Side-chain changes in a minibinder against an MGS-like domain-containing protein

Target, an MGS-like domain-containing protein: MKTALLASYEKDEDLRRLGRLLIDNGWSLIGSAGTAKYLMGNSIPCRDVAGIVGPPILGHRVVTLAREVYAGLLAATEEDFKELRQLGITPIDLVYVTLYPLEGTIADATSTPEDVIEKTDIGGPTLLRAAAKGRRLALSSPEHIDLVEAFIKNGSPEDAREALTTHLAAAAERRVADYVDASARYWEKQI

Starting minibinder: MSRYDKIDERLIKRLKKALEKAEKSGDSSEKTKKFLKAFLEILLKLRDKGEFRRRFRQRFRKRR

Computed backbone of the complex, before any changes:
Amino acid sequence: MKTALLASYEKDEDLRRLGRLLIDNGWSLIGSAGTAKYLMGNSIPCRDVAGIVGPPILGHRVVTLAREVYAGLLAATEEDFKELRQLGITPIDLVYVTLYPLEGTIADATSTPEDVIEKTDIGGPTLLRAAAKGRRLALSSPEHIDLVEAFIKNGSPEDAREALTTHLAAAAERRVADYVDASARYWEKQI
Amino acid sequence: MSRYDKIDERLIKRLKKALEKAEKSGDSSEKTKKFLKAFLEILLKLRDKGEFRRRFRQRFRKRR
């Protein structure tokens, strides 16, 4: 059984479509609290990640920044997966992460540095990078859902998986690079 | 400007070659060939959207 971790800022039709696609194809779903609530409200089974890592702490600033999540994303060797089983950690095969457009907060003339800090997500970008490093399916945009649908519906062919995974990794890393660049440029201007 | 267009063109070229090889070889599964065709088709659609968005932004830069 394959497992997906969904952490979408947007609670929309694309998220619902992806959740439905994965469930209908025998996947299990883990989500951040808002994502899990949204999917469950649409009759799509989804566990809250808090059931794996504990409740959110520091308000909601620390949700997925936990070793159980990153071990599930980064395990690569037979020995690694054996260790996950011994620890009771579920491997994660796919992430879907959409990021709040921090650029919008920065561009808003009324935003304070405190507003920018509040809107700066750490968990989402880090999930994308871990999935890319771990050679998982790292979905960073709704446009990637069509690719994954085609992959699954054609039997998840192993000899084509590397091309798909590489494309998704490049897109995920580009999204994170742009996100971090916007943040860096903002702080350079605060000097 | 990102390397988005260059990455897409390189991937598109690689997929075209992979599909040609899979069709010439008798070893590739039908599932693989069907997925590679779908993958290429989806990327071509995304490239067309990217060219439209880029031309649109260029017109906005020349206007206010």

All structures and binding effects described here are computed predictions, not laboratory measurements.

1. Carrying A38D, the binder is predicted to attach far less firmly than the starting design, which serves as the reference. A38, in the binder's second helix, only grazes target A150, and the variant has no reliably modelled binding position. A plausible reason is that a carboxylate beside a methyl group gives up water without gaining a polar partner. Alanine stays.

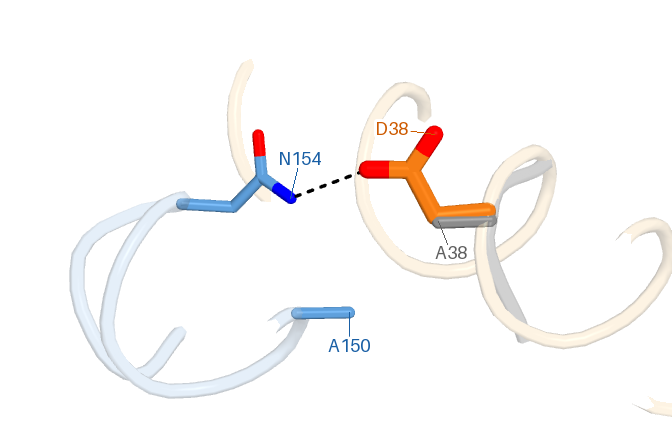
A38D beside target A150 and N154, with the old side chain in gray, the new one in orange and target residues in blue. Only one of the repeated predictions is pictured each time, with dashes for its possible hydrogen bonds; a bond that most other predictions lack is treated as absent in the text.

2. For the K31R variant, predicted affinity relative to the reference falls. Binder K31, early in the second helix, lies against target N154. Arginine keeps the positive charge but ends in a broad, flat group that may fit this spot less well. The complex is too uncertain to confirm this, and the change is dropped.

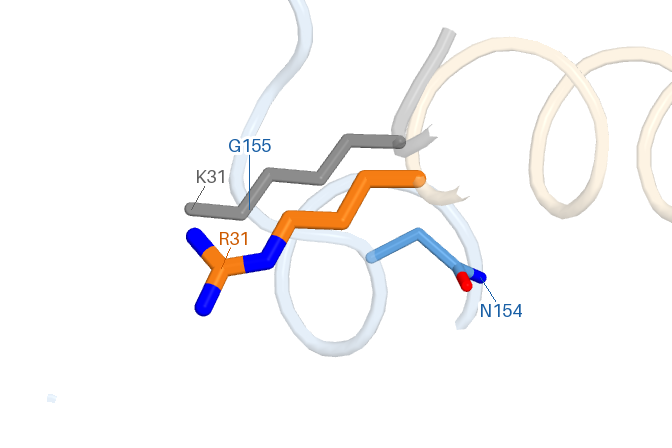
K31R with target N154 and G155.

3. For S28D+K34R+F39M, the computed binding verdict is unfavorable. In the reference, loop residue S28 and second-helix K34 just reach target D159 and N154, respectively, while F39 nestles among target L147, A163, L164 and H167. Losing that aromatic ring is a natural suspect, but the new contacts cannot be established and no change is isolated. None is kept.

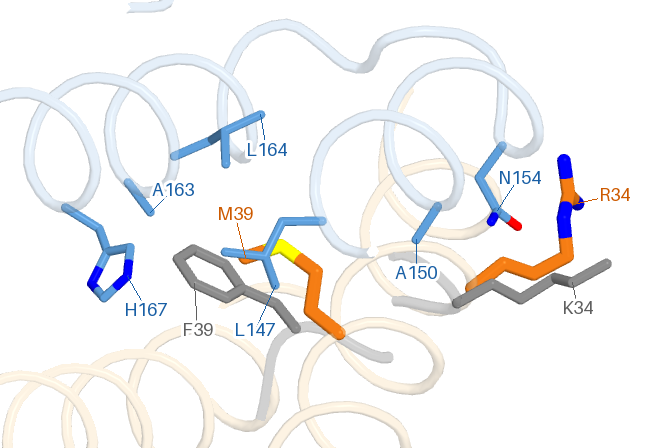
F39M and K34R with target L147, A150, N154, A163, L164 and H167.

4. Incorporating L15V is expected to reduce affinity sharply. L15, in the binder's first helix, makes only marginal contact with target A163, and the variant cannot be placed with confidence, so contacts do not explain the loss. Valine, shorter and less suited to a helix, may weaken the binder's own fold. Leucine is retained.

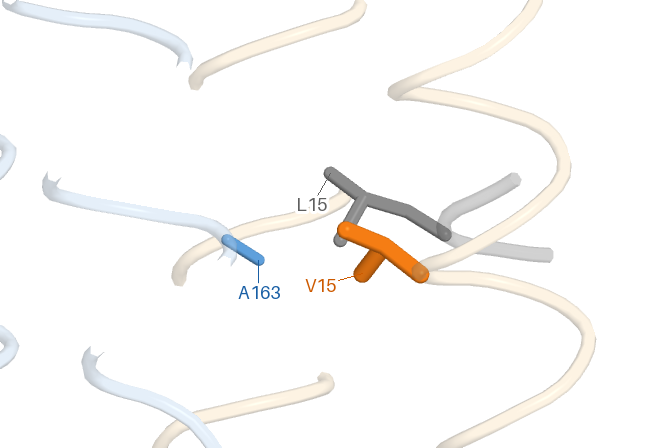
L15V next to target A163.

5. The binder is altered by T32N, and its modelled grip is greatly loosened. T32, in the second helix, both rests against target D159 and forms a hydrogen bond with it. Asparagine can also donate hydrogen bonds, but its different reach and shape probably spoil this pairing. No dependable arrangement emerges for the variant, and threonine stays.

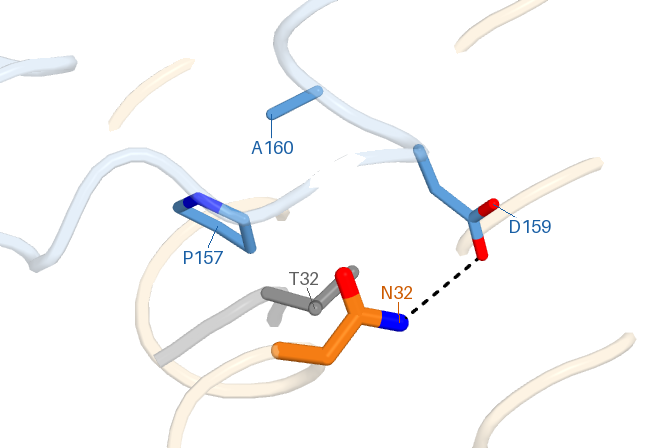
T32N with target P157, D159 and A160.

6. With S28Y+K31Q+K34H, the binder is predicted to hold the target less firmly. Binder S28 skims target D159, while K31 leans on target N154 and K34 brushes it. Removing the lysines may weaken attraction to a target surface rich in acids, but the variant's placement is unresolved and the bulky tyrosine could equally be responsible. The reference stands.

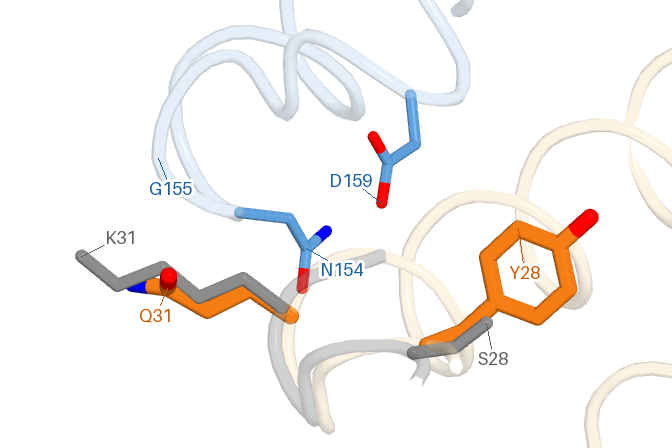
K31Q and S28Y with target N154, G155 and D159.

7. For the K31E+F35Q+L36I variant, computed affinity falls. Binder F35, in the second helix, occupies a nonpolar pocket lined by target A150, F151, P157, A160 and L164, flanked by K31 on target N154 and L36 on target A160. Polar glutamine seems a poor match for this pocket, although the charge reversal and altered branching may contribute. The new contacts are uncertain, and the set is discarded.

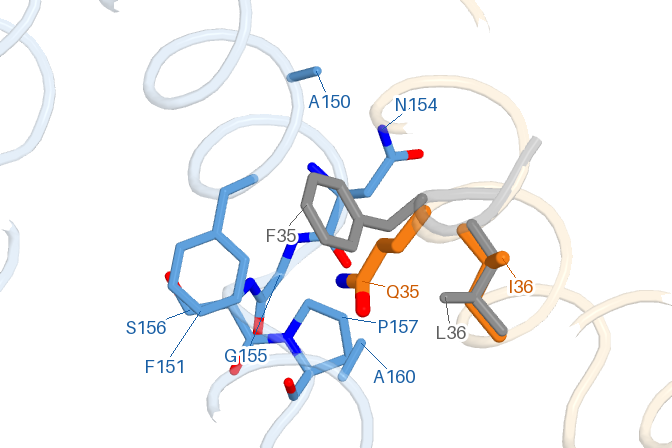
F35Q and L36I, overlaid on the reference's pose, near target A150, F151, P157 and A160.

8. Looking at F35V, the predicted verdict on binding is unfavorable. Valine preserves the nonpolar character of binder position 35, but it is probably too short to span the pocket from target F151 to L164 as the ring does. The variant yields no trustworthy geometry, and phenylalanine remains.

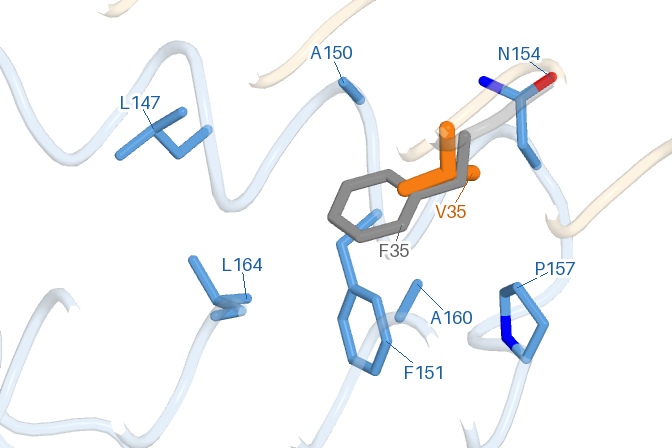
F35V among target L147, A150, F151, P157, A160 and L164.

9. Incorporating L11F+T32N+L46F is predicted to reduce affinity. In the reference, first-helix L11 meets target H167, T32 bonds to target D159, and second-helix L46 meets target E143. Where their replacements sit is unclear. T32N, strongly unfavorable alone, could account for this milder loss, so neither phenylalanine can be judged separately. Nothing is carried forward.

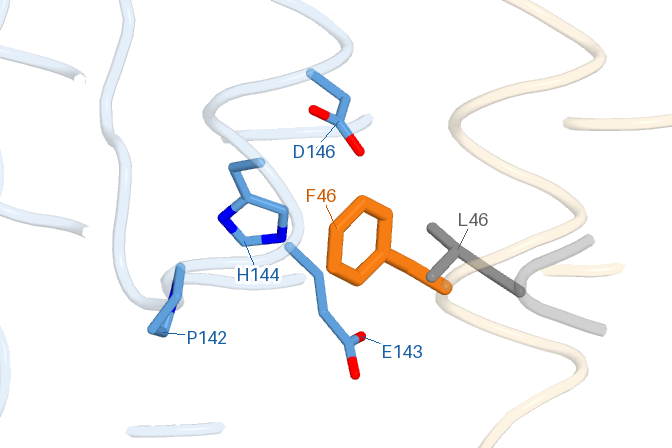
L46F, overlaid on the reference's pose, near target P142, E143, H144 and D146.

10. The binder is altered by F35W, and its predicted grip becomes much looser. Tryptophan is aromatic like phenylalanine, but its fused rings may be too large for the space between target A150, F151, P157, A160 and L164. Crowding remains an inference, since the variant finds no well-defined seat. Together with F35V, this rejected change suggests a pocket selective for size.

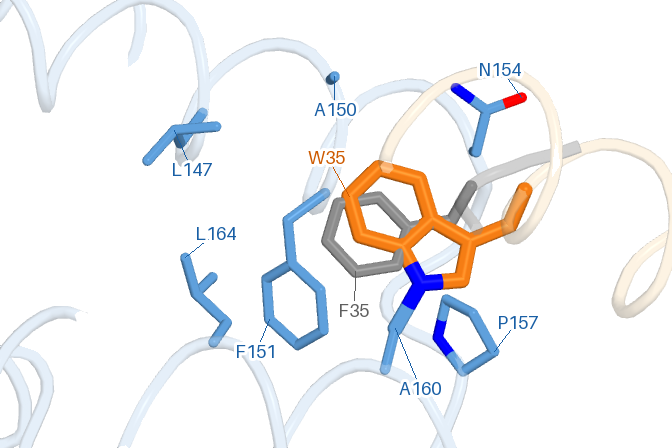
F35W among target L147, A150, F151, P157, A160 and L164.

11. Carrying K31M+A38I+I42L, the binder is expected to attach far less firmly. Along its second helix, K31 originally touches target N154, A38 lies at the edge of target A150, and I42 rests on target D146 and L147. The changes remove a charge, add bulk and move a branch point. Any could disturb the fit, and the modelled complex is too doubtful to distinguish them. The starting design remains the reference.

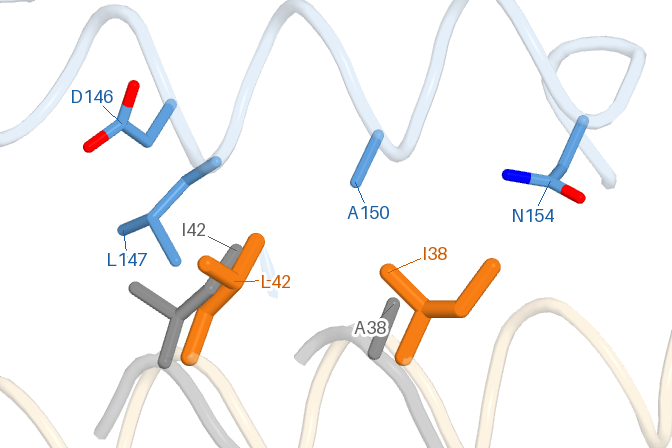
I42L and A38I with target D146, L147, A150 and N154.

12. For the L11V+L46I+G50R variant, predicted affinity rises greatly. Binder V11 and I46 keep the contacts the leucines make with target H167 and E143, respectively. In the second helix, where G50 has no lasting partner, R50 forms a salt bridge with target E143. The first helix also engages more fully: Y4 lies against target R174 and hydrogen-bonds to the backbone of target R175, and I7 meets target A170. The charge pair, a helix steadied by replacing glycine, and a closer approach allowed by the smaller valine are all plausible contributors, but none is isolated. This variant becomes the reference.

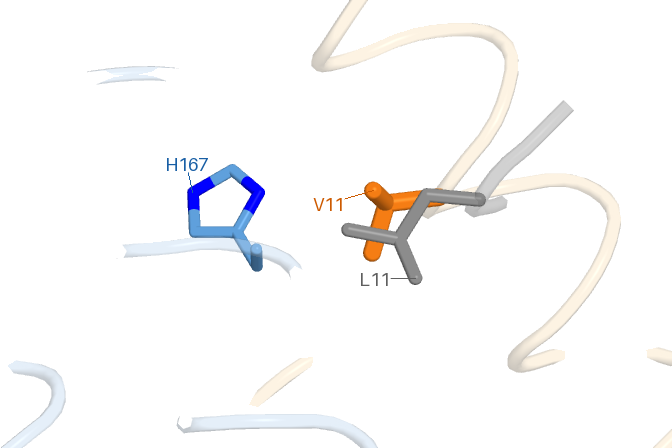
L11V beside target H167.

13. For F35Y, the computed binding verdict is strongly unfavorable. Binder Y35 stays in the pocket and donates a hydrogen bond to the backbone of target L147, but loses contact with target L164. Nearby, binder K34 replaces K31 against target N154. The hydroxyl apparently costs more in nonpolar fit than its bond repays, consistent with a pocket closely matched to phenylalanine. F35 is kept.

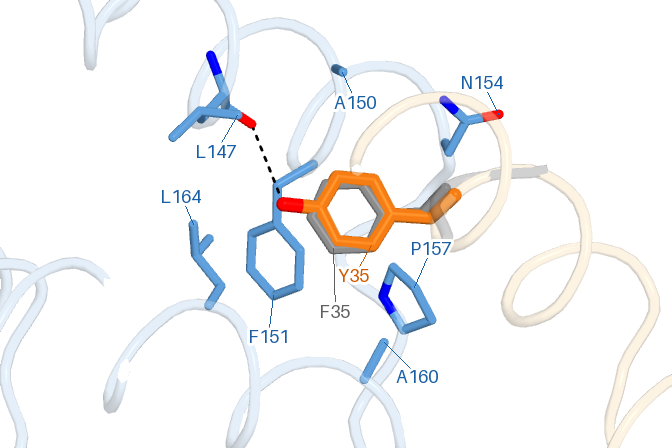
F35Y among target L147, A150, F151, N154, P157, A160 and L164.

14. Incorporating F39Y is predicted to boost affinity. The binder's ring still lies against target L147 and L164, gives up target A163, and now hydrogen-bonds to target H167 instead of simply resting on it. Binder D8 also gains a hydrogen bond to H167, while K31 leaves target N154. The hydroxyl probably suits this position because a polar histidine side chain borders the nonpolar patch and can receive it. The change joins the reference.

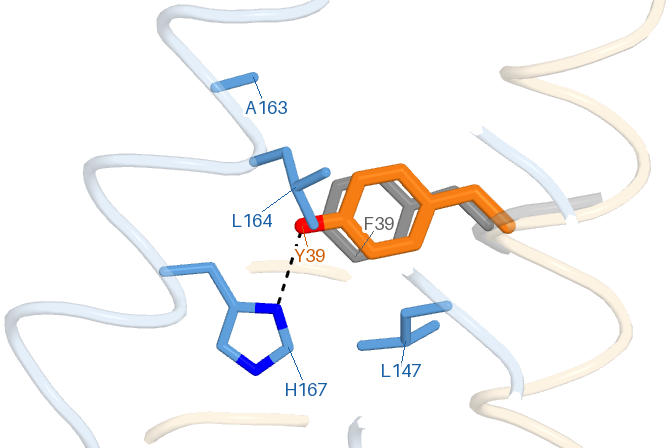
F39Y with target L147, A163, L164 and H167.

15. The binder is altered by R53E, and its modelled grip stays about as it was. R53, late in the second helix, forms a salt bridge with target E143 in the starting design but hardly reaches it in the current reference. E53 has no steady partner on the target. The charge reversal is presumably tolerated because binder R50 now pairs with E143. It is not adopted.

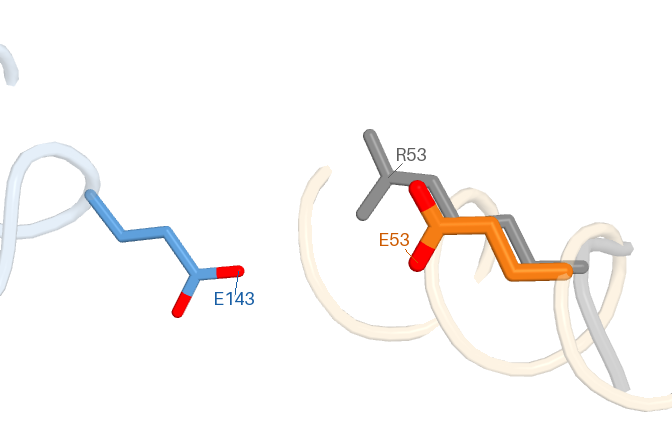
R53E near target E143.

16. Carrying L36Y, the binder is predicted to attach with roughly equal firmness. Second-helix L36 only brushes target A160 in the reference, whereas tyrosine settles against it. Extra contact with a small side chain at the pocket's edge seems to add little, and leucine stays.

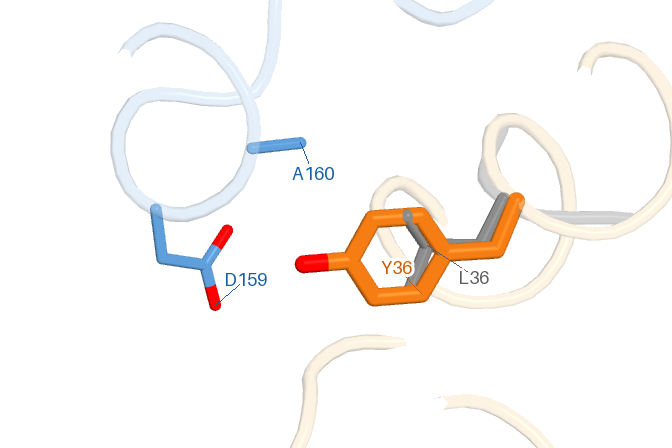
L36Y with target D159 and A160.

The best design overall is variant 14, which carries L11V+F39Y+L46I+G50R. It has a confidently modelled interface and is predicted to bind far better than the starting design.

Final sequence: MSRYDKIDERVIKRLKKALEKAEKSGDSSEKTKKFLKAYLEILLKIRDKREFRRRFRQRFRKRR

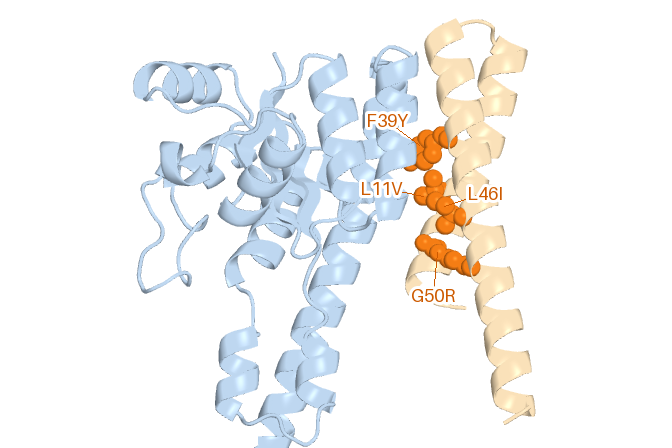
The whole final complex, with the target in pale blue, the binder in pale orange and side chains that differ from the start as orange spheres.

Against this target, the predictions favor a nonpolar stripe along the binder's second helix with a polar anchor at each end. Phenylalanine at 35 fills the pocket around target F151, P157 and L164, and tyrosine at 39 covers target L147 and L164 while bonding to H167. Aliphatic side chains at 42, 43 and 46 continue the stripe across target L147 toward E143. The anchors are threonine at 32, hydrogen-bonded to target D159, and arginine at 50, paired with target E143.

On the first helix, the favored design places V11 and D8 against target H167, I7 against target A170 and R174, and R3 and Y4 in polar contact with target D178. Support for binder V11, I46 and R50 applies to them as a group, and positions 3, 4, 7, 8 and 43 are judged from modelled contacts alone.

The predictions argue against smaller, larger or more polar replacements for binder F35, and against asparagine at 32, aspartate at 38, valine at 15 and arginine at 31. Light contact does not guarantee freedom to substitute: positions 36 and 53 tolerate the single changes tried, whereas 15 and 38 do not. An added hydrogen bond appears most useful where the target offers a polar side chain and the nonpolar fit around it largely survives.